The target is UPF0223 protein BCAH187_A4080 from Bacillus cereus.

Target sequence: MEYQYPLDYDWSNEEMVTIVKFYEAIEKAYEKGIVREELMGLYRRFKEIVPSKAEEKKIDKEFQEVSGYSIYRAIQKAKEIEEEKLVKM

Starting antibody Fv, numbered sequentially along each chain: VH: EVQLVQSGAEVKKPGASVKVSCKASGYTFTYSIAHWVRQAPGQGLEWIGYIFDPVGRITYARKFQGRVTMTADTSTSTVYMELSSLRSEDTAVYYCARMDLSGGKLYVYWGQGTLVTVSS VL: DVQVTQSPSSLSASVGDRVTITCRSSQSVIAPSGKNLLSWYLHKPGKAPQLLIYEASTRASGVPDRFSGSGSGTDFTLTISSLQPEDFATYYCQQQHKQTYTFGQGTKVEIK

Here is the predicted structure of the unmutated complex.
């Protein structure tokens, strides 16, 4: 990675690992593509850690600032396609 | 079979440095957090810090800030802890521990420990 | 750093006894997710520590069901419902707060 992932100081180690895997999945969606179910599974785990929509938007903004990738747009794309299909931004 | 193998025991003089290695075998950790913990003779467990490889996030206990450096070699699944300006009270067994999340369960694997003796 | 105090510092017990050990943290260990970031470890001389309980009450894989954890916020308890010969060891609680970790001072469980 050429940039620093945004990580909340209050997250546990387990939560940090989960969030980083989710960030990697968003990168894959923009770069090579990722199976819809894999992305949505990781998003569900992300939402368990970050249930607040306000906090989710804050994280999305921070991630977009460092990566150029939008979590929101990737998830919206995933919702539009069939299971088993590739999410490719 | 997951194993963490630490480098061998060391004898050091006050003021020297020691670098302990911890290599994972039988499993490749991706996005892994490694902790270092020590136990001095007659004392309890003491957390030193962690490194989150390959993300690069590192946190040290305040007591060790400025004397400890943790590094990782992702390609060999090896983490290192270097402690400088050694004192006799740094004599301890040093353990590495790595966490793994598999199937939604937390596993913590420990190295065998490395005895570091600091004597004048 | 957050301070963590265990009670008692040591105890003597017989096989079959119910044992309770308490852990008090100087600050709440509840993460934003609602999880209590408190673990219990067992440590025997010459061996690496062994995780028993994480997230206050979740038993680690392979840990017998006689071990249980409870509590929330700042006050936590490890219970061994029926002490076995292999349970004589030193027990540590460990908390996480703001990405730093602190062990309690330990509780030595000795044979009576």
């Amino acid at each position: 990675m050429e940039y620093q992932y945004p990580l909340d100081y209050d997250w546990s180690n387990e939560e940090m690992v989960t969030i980083v895997k989710f960030y990697e999945a968003i990168e894959k969606a923009y770069e090579k593509g990722i199976v819809r179910e894999e992305l949505m599974g990781l998003y569900r785990r992300f939402k368990e850690i970050v249930p607040s929509k306000a906090e989710e938007k804050k994280i999305d903004k921070e991630f977009q600032e460092v990566s150029g990738y939008s979590i929101y747009r990737a998830i919206q794309k995933a919702k539009e396609i069939e299971e088993e299909k590739l999410v490719k931004m | 079979e997951v194993q963490l193998v630490q480098s061998g025991a060391e004898v050091k003089k006050p003021g020297a440095s020691v670098k302990v290695s911890c290599k994972a075998s039988g499993y490749t950790f991706t996005y892994s957090i490694a902790h270092w913990v020590r136990q001095a003779p007659g004392q309890g467990l003491e957390w030193i810090g962690y490194i989150f490889d390959p993300v690069g996030r590192i946190t040290y206990a305040r007591k060790f800030q400025g004397r400890v450096t943790m590094t990782a070699d992702t390609s060999t699944s090896t983490v290192y802890m270097e402690l400088s300006s050694l004192r006799s009270e740094d004599t301890a067994v040093y353990y590495c521990a790595r966490m793994d999340l598999s199937g939604g369960k937390l596993y913590v694997y420990w190295g065998q420990g490395t005895l570091v003796t600091v004597s004048s | 750093d957050v301070q963590v105090t265990q009670s008692p510092s040591s105890l003597s017990a017989s096989v079959g006894d119910r044992v309770t050990i308490t852990c008090r943290s100087s600050q709440s260990v509840i993460a934003p997710s609602g999880k209590n970031l408190l673990s219990w470890y067992l440590h025997k001389p010459g061996k690496a520590p062994q995780l028993l309980i994480y997230e206050a009450s979740t038993r680690a894989s392979g840990v017998p069901d006689r071990f249980s954890g409870s509590g929330s916020g700042t006050d936590f308890t490890l219970t061994i419902s029926s002490l076995q010969p292999e349970d004589f060891a030193t027990y540590y609680c460990q908390q996480q707060h703001k990405q730093t970790y602190t062990f309690g001072q330990g509780t030595k469980v000795e044979i009576k």

Every structure and outcome here is a computed prediction of the interface, and none has been tested by experiment.

## Round 1: VL position 32

VL Pro32 rests against target Asp10. What does P32H do?

The score hardly moves, and the starting design remains the baseline. Histidine adds contact with target Trp11 and hydrogen bonds to Asp10 and Glu15, but losses elsewhere may offset these gains.

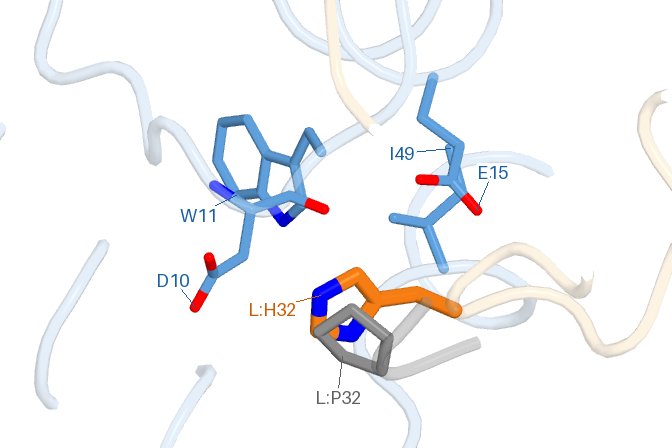
VL P32H, old side chain gray and new orange, with target Asp10, Trp11 and Glu15 in blue. Here and below, any dashes link polar atoms that lie close in one sampled model; the text goes by what most predictions agree on, which may be fewer bonds.

## Round 2: VH position 52

VH Phe52 lies across target Met16, Val17 and Val20. How does F52V fare?

It comes out slightly behind in the prediction and is dropped. The variant cannot be placed reliably, though a small valine plausibly covers less of this hydrophobic patch.

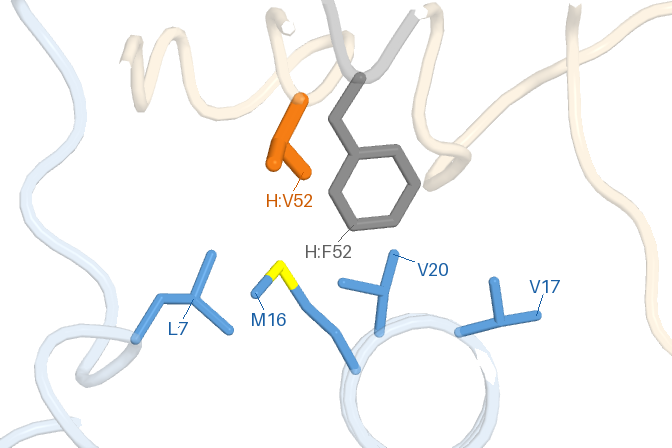
VH F52V beside target Met16, Val17 and Val20.

## Round 3: VH 57 and VL 99

VH Arg57 touches target Leu7, while VL Gln99 contacts target Tyr9 and Met16 and hydrogen-bonds to the Trp11 backbone. What follows from VH R57L with VL Q99F?

The pair is expected to hurt, so the baseline stands. Both substitutions remove polar groups, but the modelled arrangement is too uncertain to show a cause.

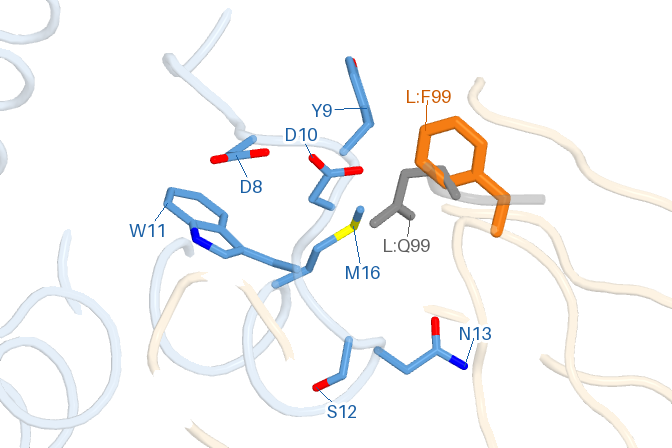
VL Q99F near target Tyr9, Trp11 and Met16.

## Round 4: VH position 99

VH Met99 sits against target Asn13 and Glu14. What happens when M99K puts a positive charge there?

The prediction is about level, and methionine stays. Lysine forms a hydrogen bond to target Asn13 and a salt bridge to Glu14, perhaps balanced by contacts lost at VH Tyr31 and VH Arg57.

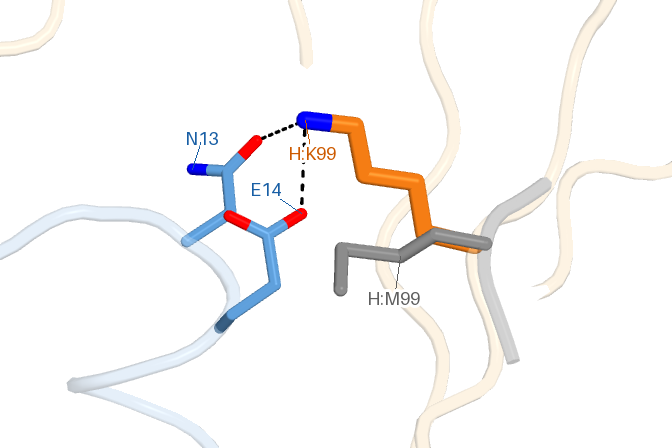
VH M99K with target Asn13 and Glu14.

## Round 5: VH 105 and VL 96

VH Lys105 has no stable partner on the target, and VL Gln96 hydrogen-bonds to the backbone of target Trp11. What about VH K105I with VL Q96E?

This design is superior by the score and becomes the baseline. VL Glu96 contacts target Ser12 and bonds to both backbone and side chain of Asn13. That residue starts a helix, where exposed backbone NH groups typically welcome a carboxylate. VH Ile105 makes no lasting contact, though its contribution cannot be excluded.

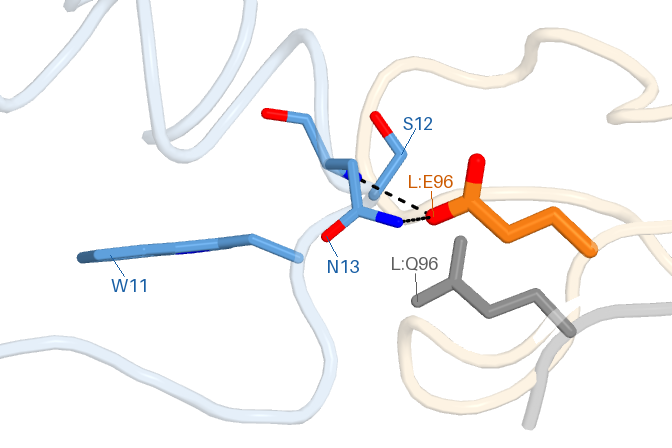
VL Q96E beside target Trp11, Ser12 and Asn13.

## Round 6: VL 37 and 96

VL Leu37 touches target Ser12, as does VL Glu96, which also bonds to target Asn13. What if L37V/E96D shortens both?

The pair comes out ahead and is carried forward. Both still reach target Ser12, and aspartate keeps the bond to the Asn13 backbone. VH His35 regains a bond to target Asn13, possibly reflecting a closer fit, but neither substitution can be credited alone.

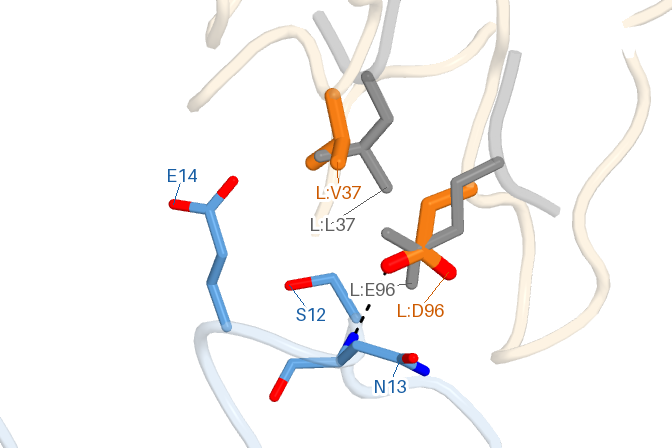
VL L37V/E96D with target Ser12, Asn13 and Glu14.

## Round 7: VH 35 and 57, VL 98

VH His35 bonds to target Asn13, VH Arg57 contacts target Tyr9 and bonds to the Leu7 backbone, and VL Lys98 pairs with target Asp10. How does VH H35L/R57F with VL K98Y compare?

It roughly ties with the baseline, which stays. Those polar links vanish, but VH Phe57 meets target Met16 and VL Tyr98 meets target Tyr9, so aromatic packing may compensate.

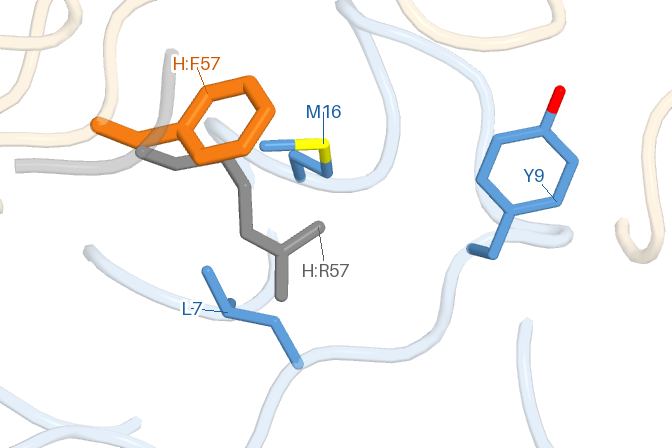
VH R57F near target Leu7, Tyr9 and Met16.

## Round 8: VH 99 and 106

VH Met99 contacts target Asn13 and Glu14, and VH Leu106 grazes the latter. What do the two histidines of M99H/L106H bring?

The result is inferior by the score and is set aside. VH His106 gains a hydrogen bond to target Glu14, but VH His99 has no steady contact. The lost packing may outweigh the new bond.

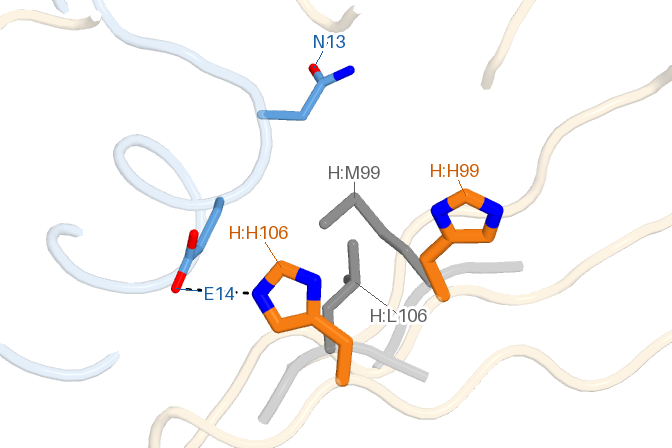
VH M99H/L106H beside target Asn13 and Glu14.

## Round 9: VH 57 and VL 96

VH Arg57 engages target Leu7 and Tyr9, and VL Asp96 engages target Ser12 and Asn13. Where does VH R57E with VL D96E land?

Behind the baseline, so neither is kept. VL Glu96 adds a bond to target Asn13, but VH Glu57 only brushes target Leu7, and VL Gln99 loses two bonds to the target backbone. A looser hold on this acidic loop is a likely cause.

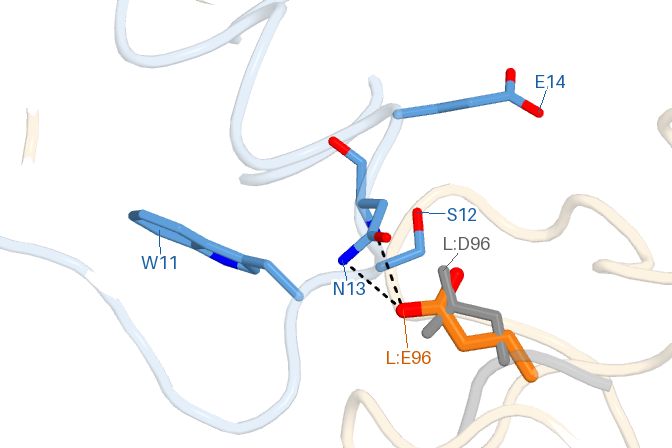
VL D96E with target Ser12 and Asn13.

## Round 10: VH position 54

VH Pro54 makes no consistent contact with the target. Does P54R matter?

It is expected to help, and it joins the baseline. Arginine forms a salt bridge with target Glu24, and VH Tyr31 recovers its hydrogen bond to the same residue. This lone substitution earns the credit, probably through charge pairing.

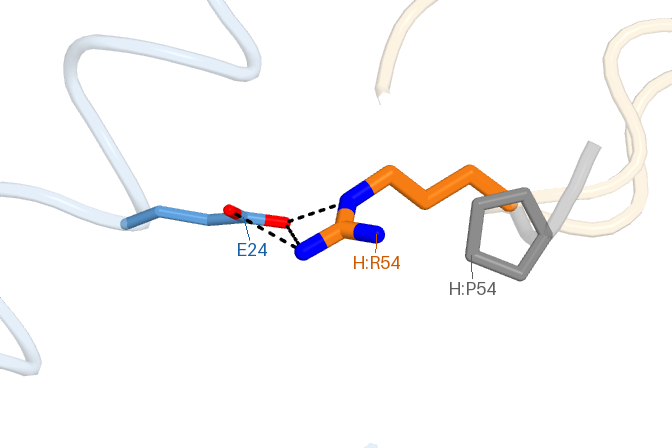
VH P54R and target Glu24.

## Round 11: VH 99 and VL 96

VH Met99 lies against target Asn13 and Glu14, while VL Asp96 touches target Ser12 and bonds to Asn13. What comes of VH M99L with VL D96E?

The score is essentially unchanged, and so is the baseline. Both new side chains only skim the target, but VL Tyr101 picks up a bond to target Asn13, which may make up the difference.

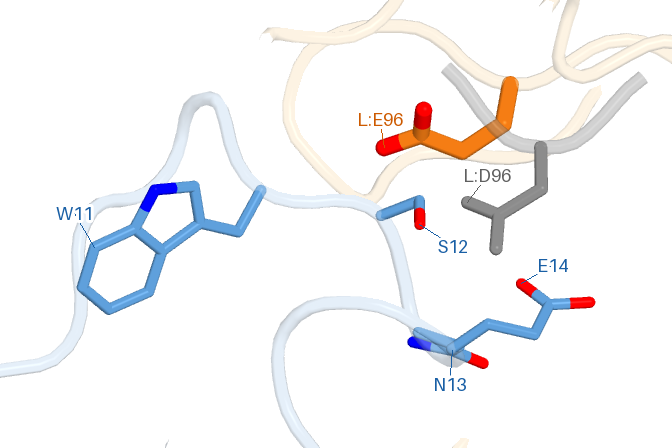
VL D96E near target Trp11, Ser12 and Asn13.

## Round 12: VH 104 and 107, VL 96

VH Gly104 grazes target Arg45, VH Tyr107 has no regular contact, and VL Asp96 holds target Ser12 and Asn13. How does VH G104D/Y107R with VL D96E do?

It edges slightly ahead in the prediction, and all three are adopted. VH Asp104 still only grazes target Arg45, VH Arg107 finds no partner, and VL Glu96 keeps the bond to the target Asn13 backbone. These contacts do not explain the gain.

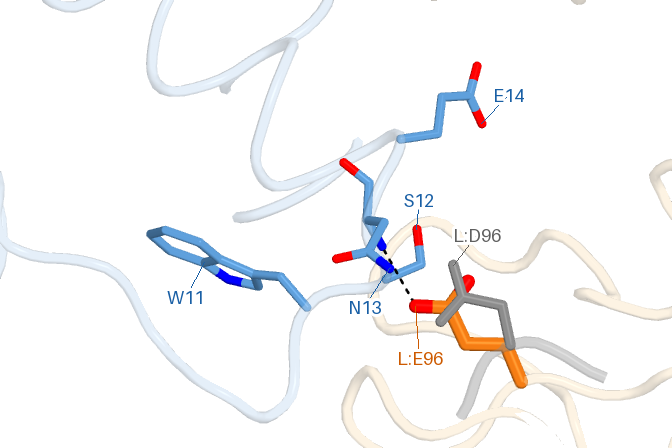
VL D96E alongside target Ser12, Asn13 and Glu14.

## Round 13: VH position 52

VH Phe52 now covers target Met16 and Val17. What does F52V do in this setting?

It is far inferior by the score, and phenylalanine stays. Valine reaches only target Met16, and VH Tyr31 loses its bond to target Glu24. Both tests suggest that this patch prefers a large side chain, with a penalty that depends on the surrounding design.

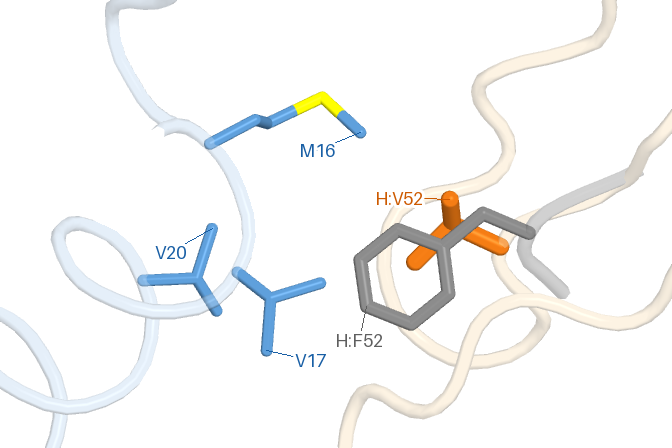
VH F52V with target Met16, Val17 and Val20.

## Round 14: VH 102 and VL 99

The VH Ser102 backbone bonds to target Lys21, and VL Gln99 bonds to the backbone of target Asp8 and Trp11. What is the effect of VH S102D with VL Q99W?

The pair falls behind and is discarded. Aspartate scarcely reaches target Lys21, despite the opposite charges. Tryptophan lies against target Leu7 and Tyr9 and keeps the Trp11 bond, but not the one to Asp8. Either lost bond could contribute.

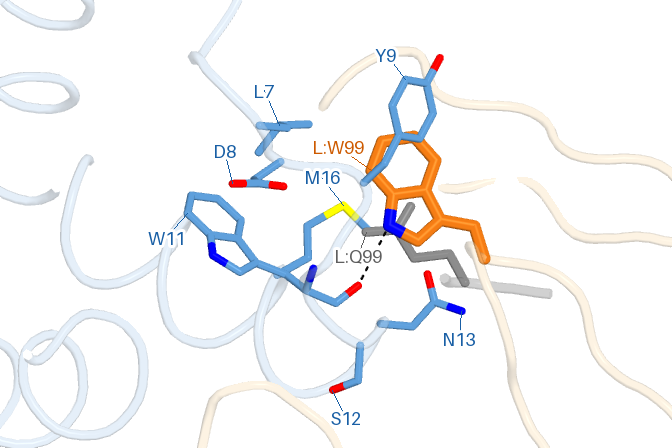
VL Q99W among target Leu7, Asp8, Tyr9 and Trp11.

## Round 15: VH 54 and VL 33

VH Arg54 pairs with target Glu24, while VL Ser33 bonds to target Glu15 and touches Ile49. What should we expect of VH R54S with VL S33D?

Together they are predicted to hurt badly, and the baseline holds. The salt bridge disappears, and aspartate sits close to target Glu14 and Glu15. Lost attraction and added repulsion probably both count.

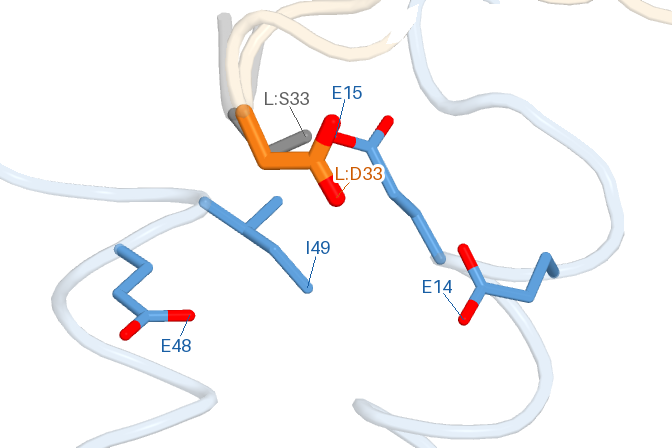
VL S33D near target Glu14, Glu15, Glu48 and Ile49.

## Round 16: VH 53 and 57, VL 96

VH Asp53 has no steady contact, VH Arg57 spans target Leu7, Tyr9 and Met16, and VL Glu96 bonds to the target Asn13 backbone. How about VH D53Q/R57L with VL E96Q?

The trio is inferior by the score and is not retained. VH Gln53 stays unengaged, and VH Leu57 misses target Leu7. VL Gln96 still bonds to the target backbone, but a neutral amide may suit the helix start less well.

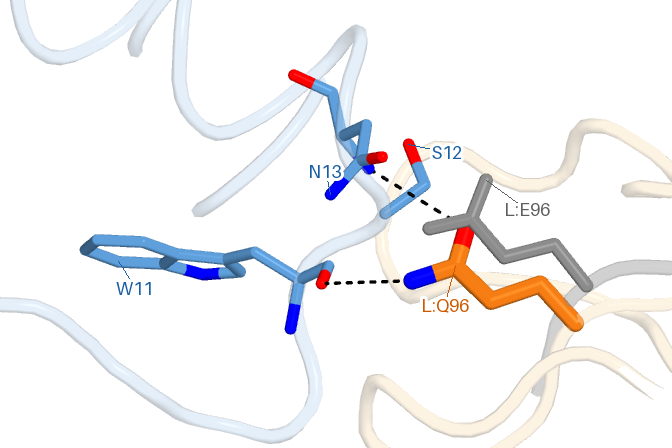
VL E96Q beside target Trp11, Ser12 and Asn13.

## Round 17: VL 33 and 98

VL Ser33 hydrogen-bonds to target Glu15, and VL Lys98 forms a salt bridge with target Asp10. What does S33L/K98G change?

It comes out behind, leaving the baseline in place. Leucine adds contact with target Glu48 but gives up the side-chain bond to Glu15, and glycine cannot form a salt bridge. The added packing apparently falls short of replacing them.

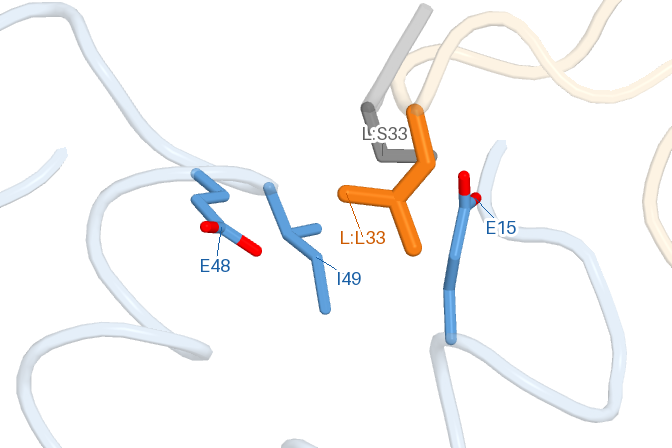
VL S33L with target Glu15, Glu48 and Ile49.

## Round 18: VH 54 and VL 32

VH Arg54 pairs with target Glu24, and VL Pro32 touches target Asp10, Trp11 and Glu15. How does VH R54K with VL P32L fare?

It scores about even and is not adopted. Leucine loses the proline's packing, though its backbone bonds to target Glu15. Lysine preserves the salt bridge, suggesting that either positive side chain can serve.

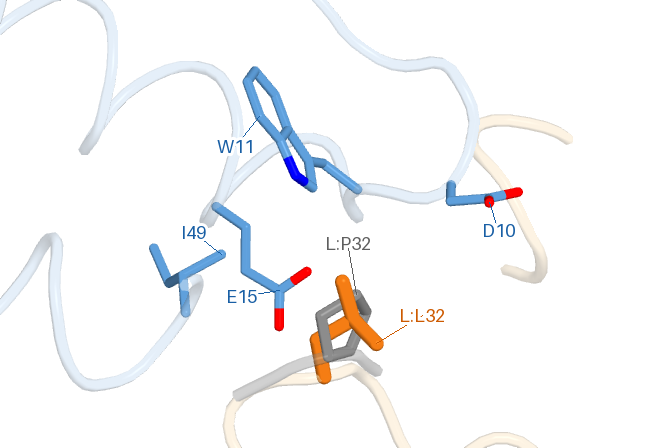
VL P32L near target Asp10, Trp11 and Glu15.

## What the predictions favor

The best design is the baseline from round 12, far superior to the start by the score and with a confidently predicted interface. It carries VH P54R/G104D/K105I/Y107R and VL L37V/Q96E.

Final sequence: VH: EVQLVQSGAEVKKPGASVKVSCKASGYTFTYSIAHWVRQAPGQGLEWIGYIFDRVGRITYARKFQGRVTMTADTSTSTVYMELSSLRSEDTAVYYCARMDLSGDILRVYWGQGTLVTVSS VL: DVQVTQSPSSLSASVGDRVTITCRSSQSVIAPSGKNVLSWYLHKPGKAPQLLIYEASTRASGVPDRFSGSGSGTDFTLTISSLQPEDFATYYCQQEHKQTYTFGQGTKVEIK

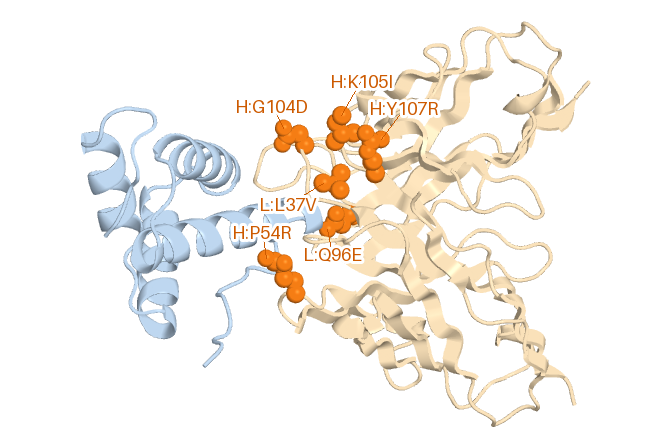
The final complex, with the target pale blue, the binder pale orange and side chains that differ from the start as orange spheres.

So what does this target want? Single substitutions give the clearest answers. The predictions favor a large hydrophobic side chain at VH 52, over target Met16 and Val17, and a positive charge at VH 54, facing target Glu24.

Combined substitutions point more tentatively to Glu or Asp at VL 96, by target Asn13, and to serine at VL 33, by target Glu15. Along the target loop from Leu7 to Trp11, they favor VH Arg57, VL Lys98 and VL Gln99, although aromatics at the first two are tolerated in one combination.

The predictions discourage shrinking VH Phe52, placing acids at VL 33 or VH 57 near the target's own acids, and trading VL Gln99 for a bulky ring.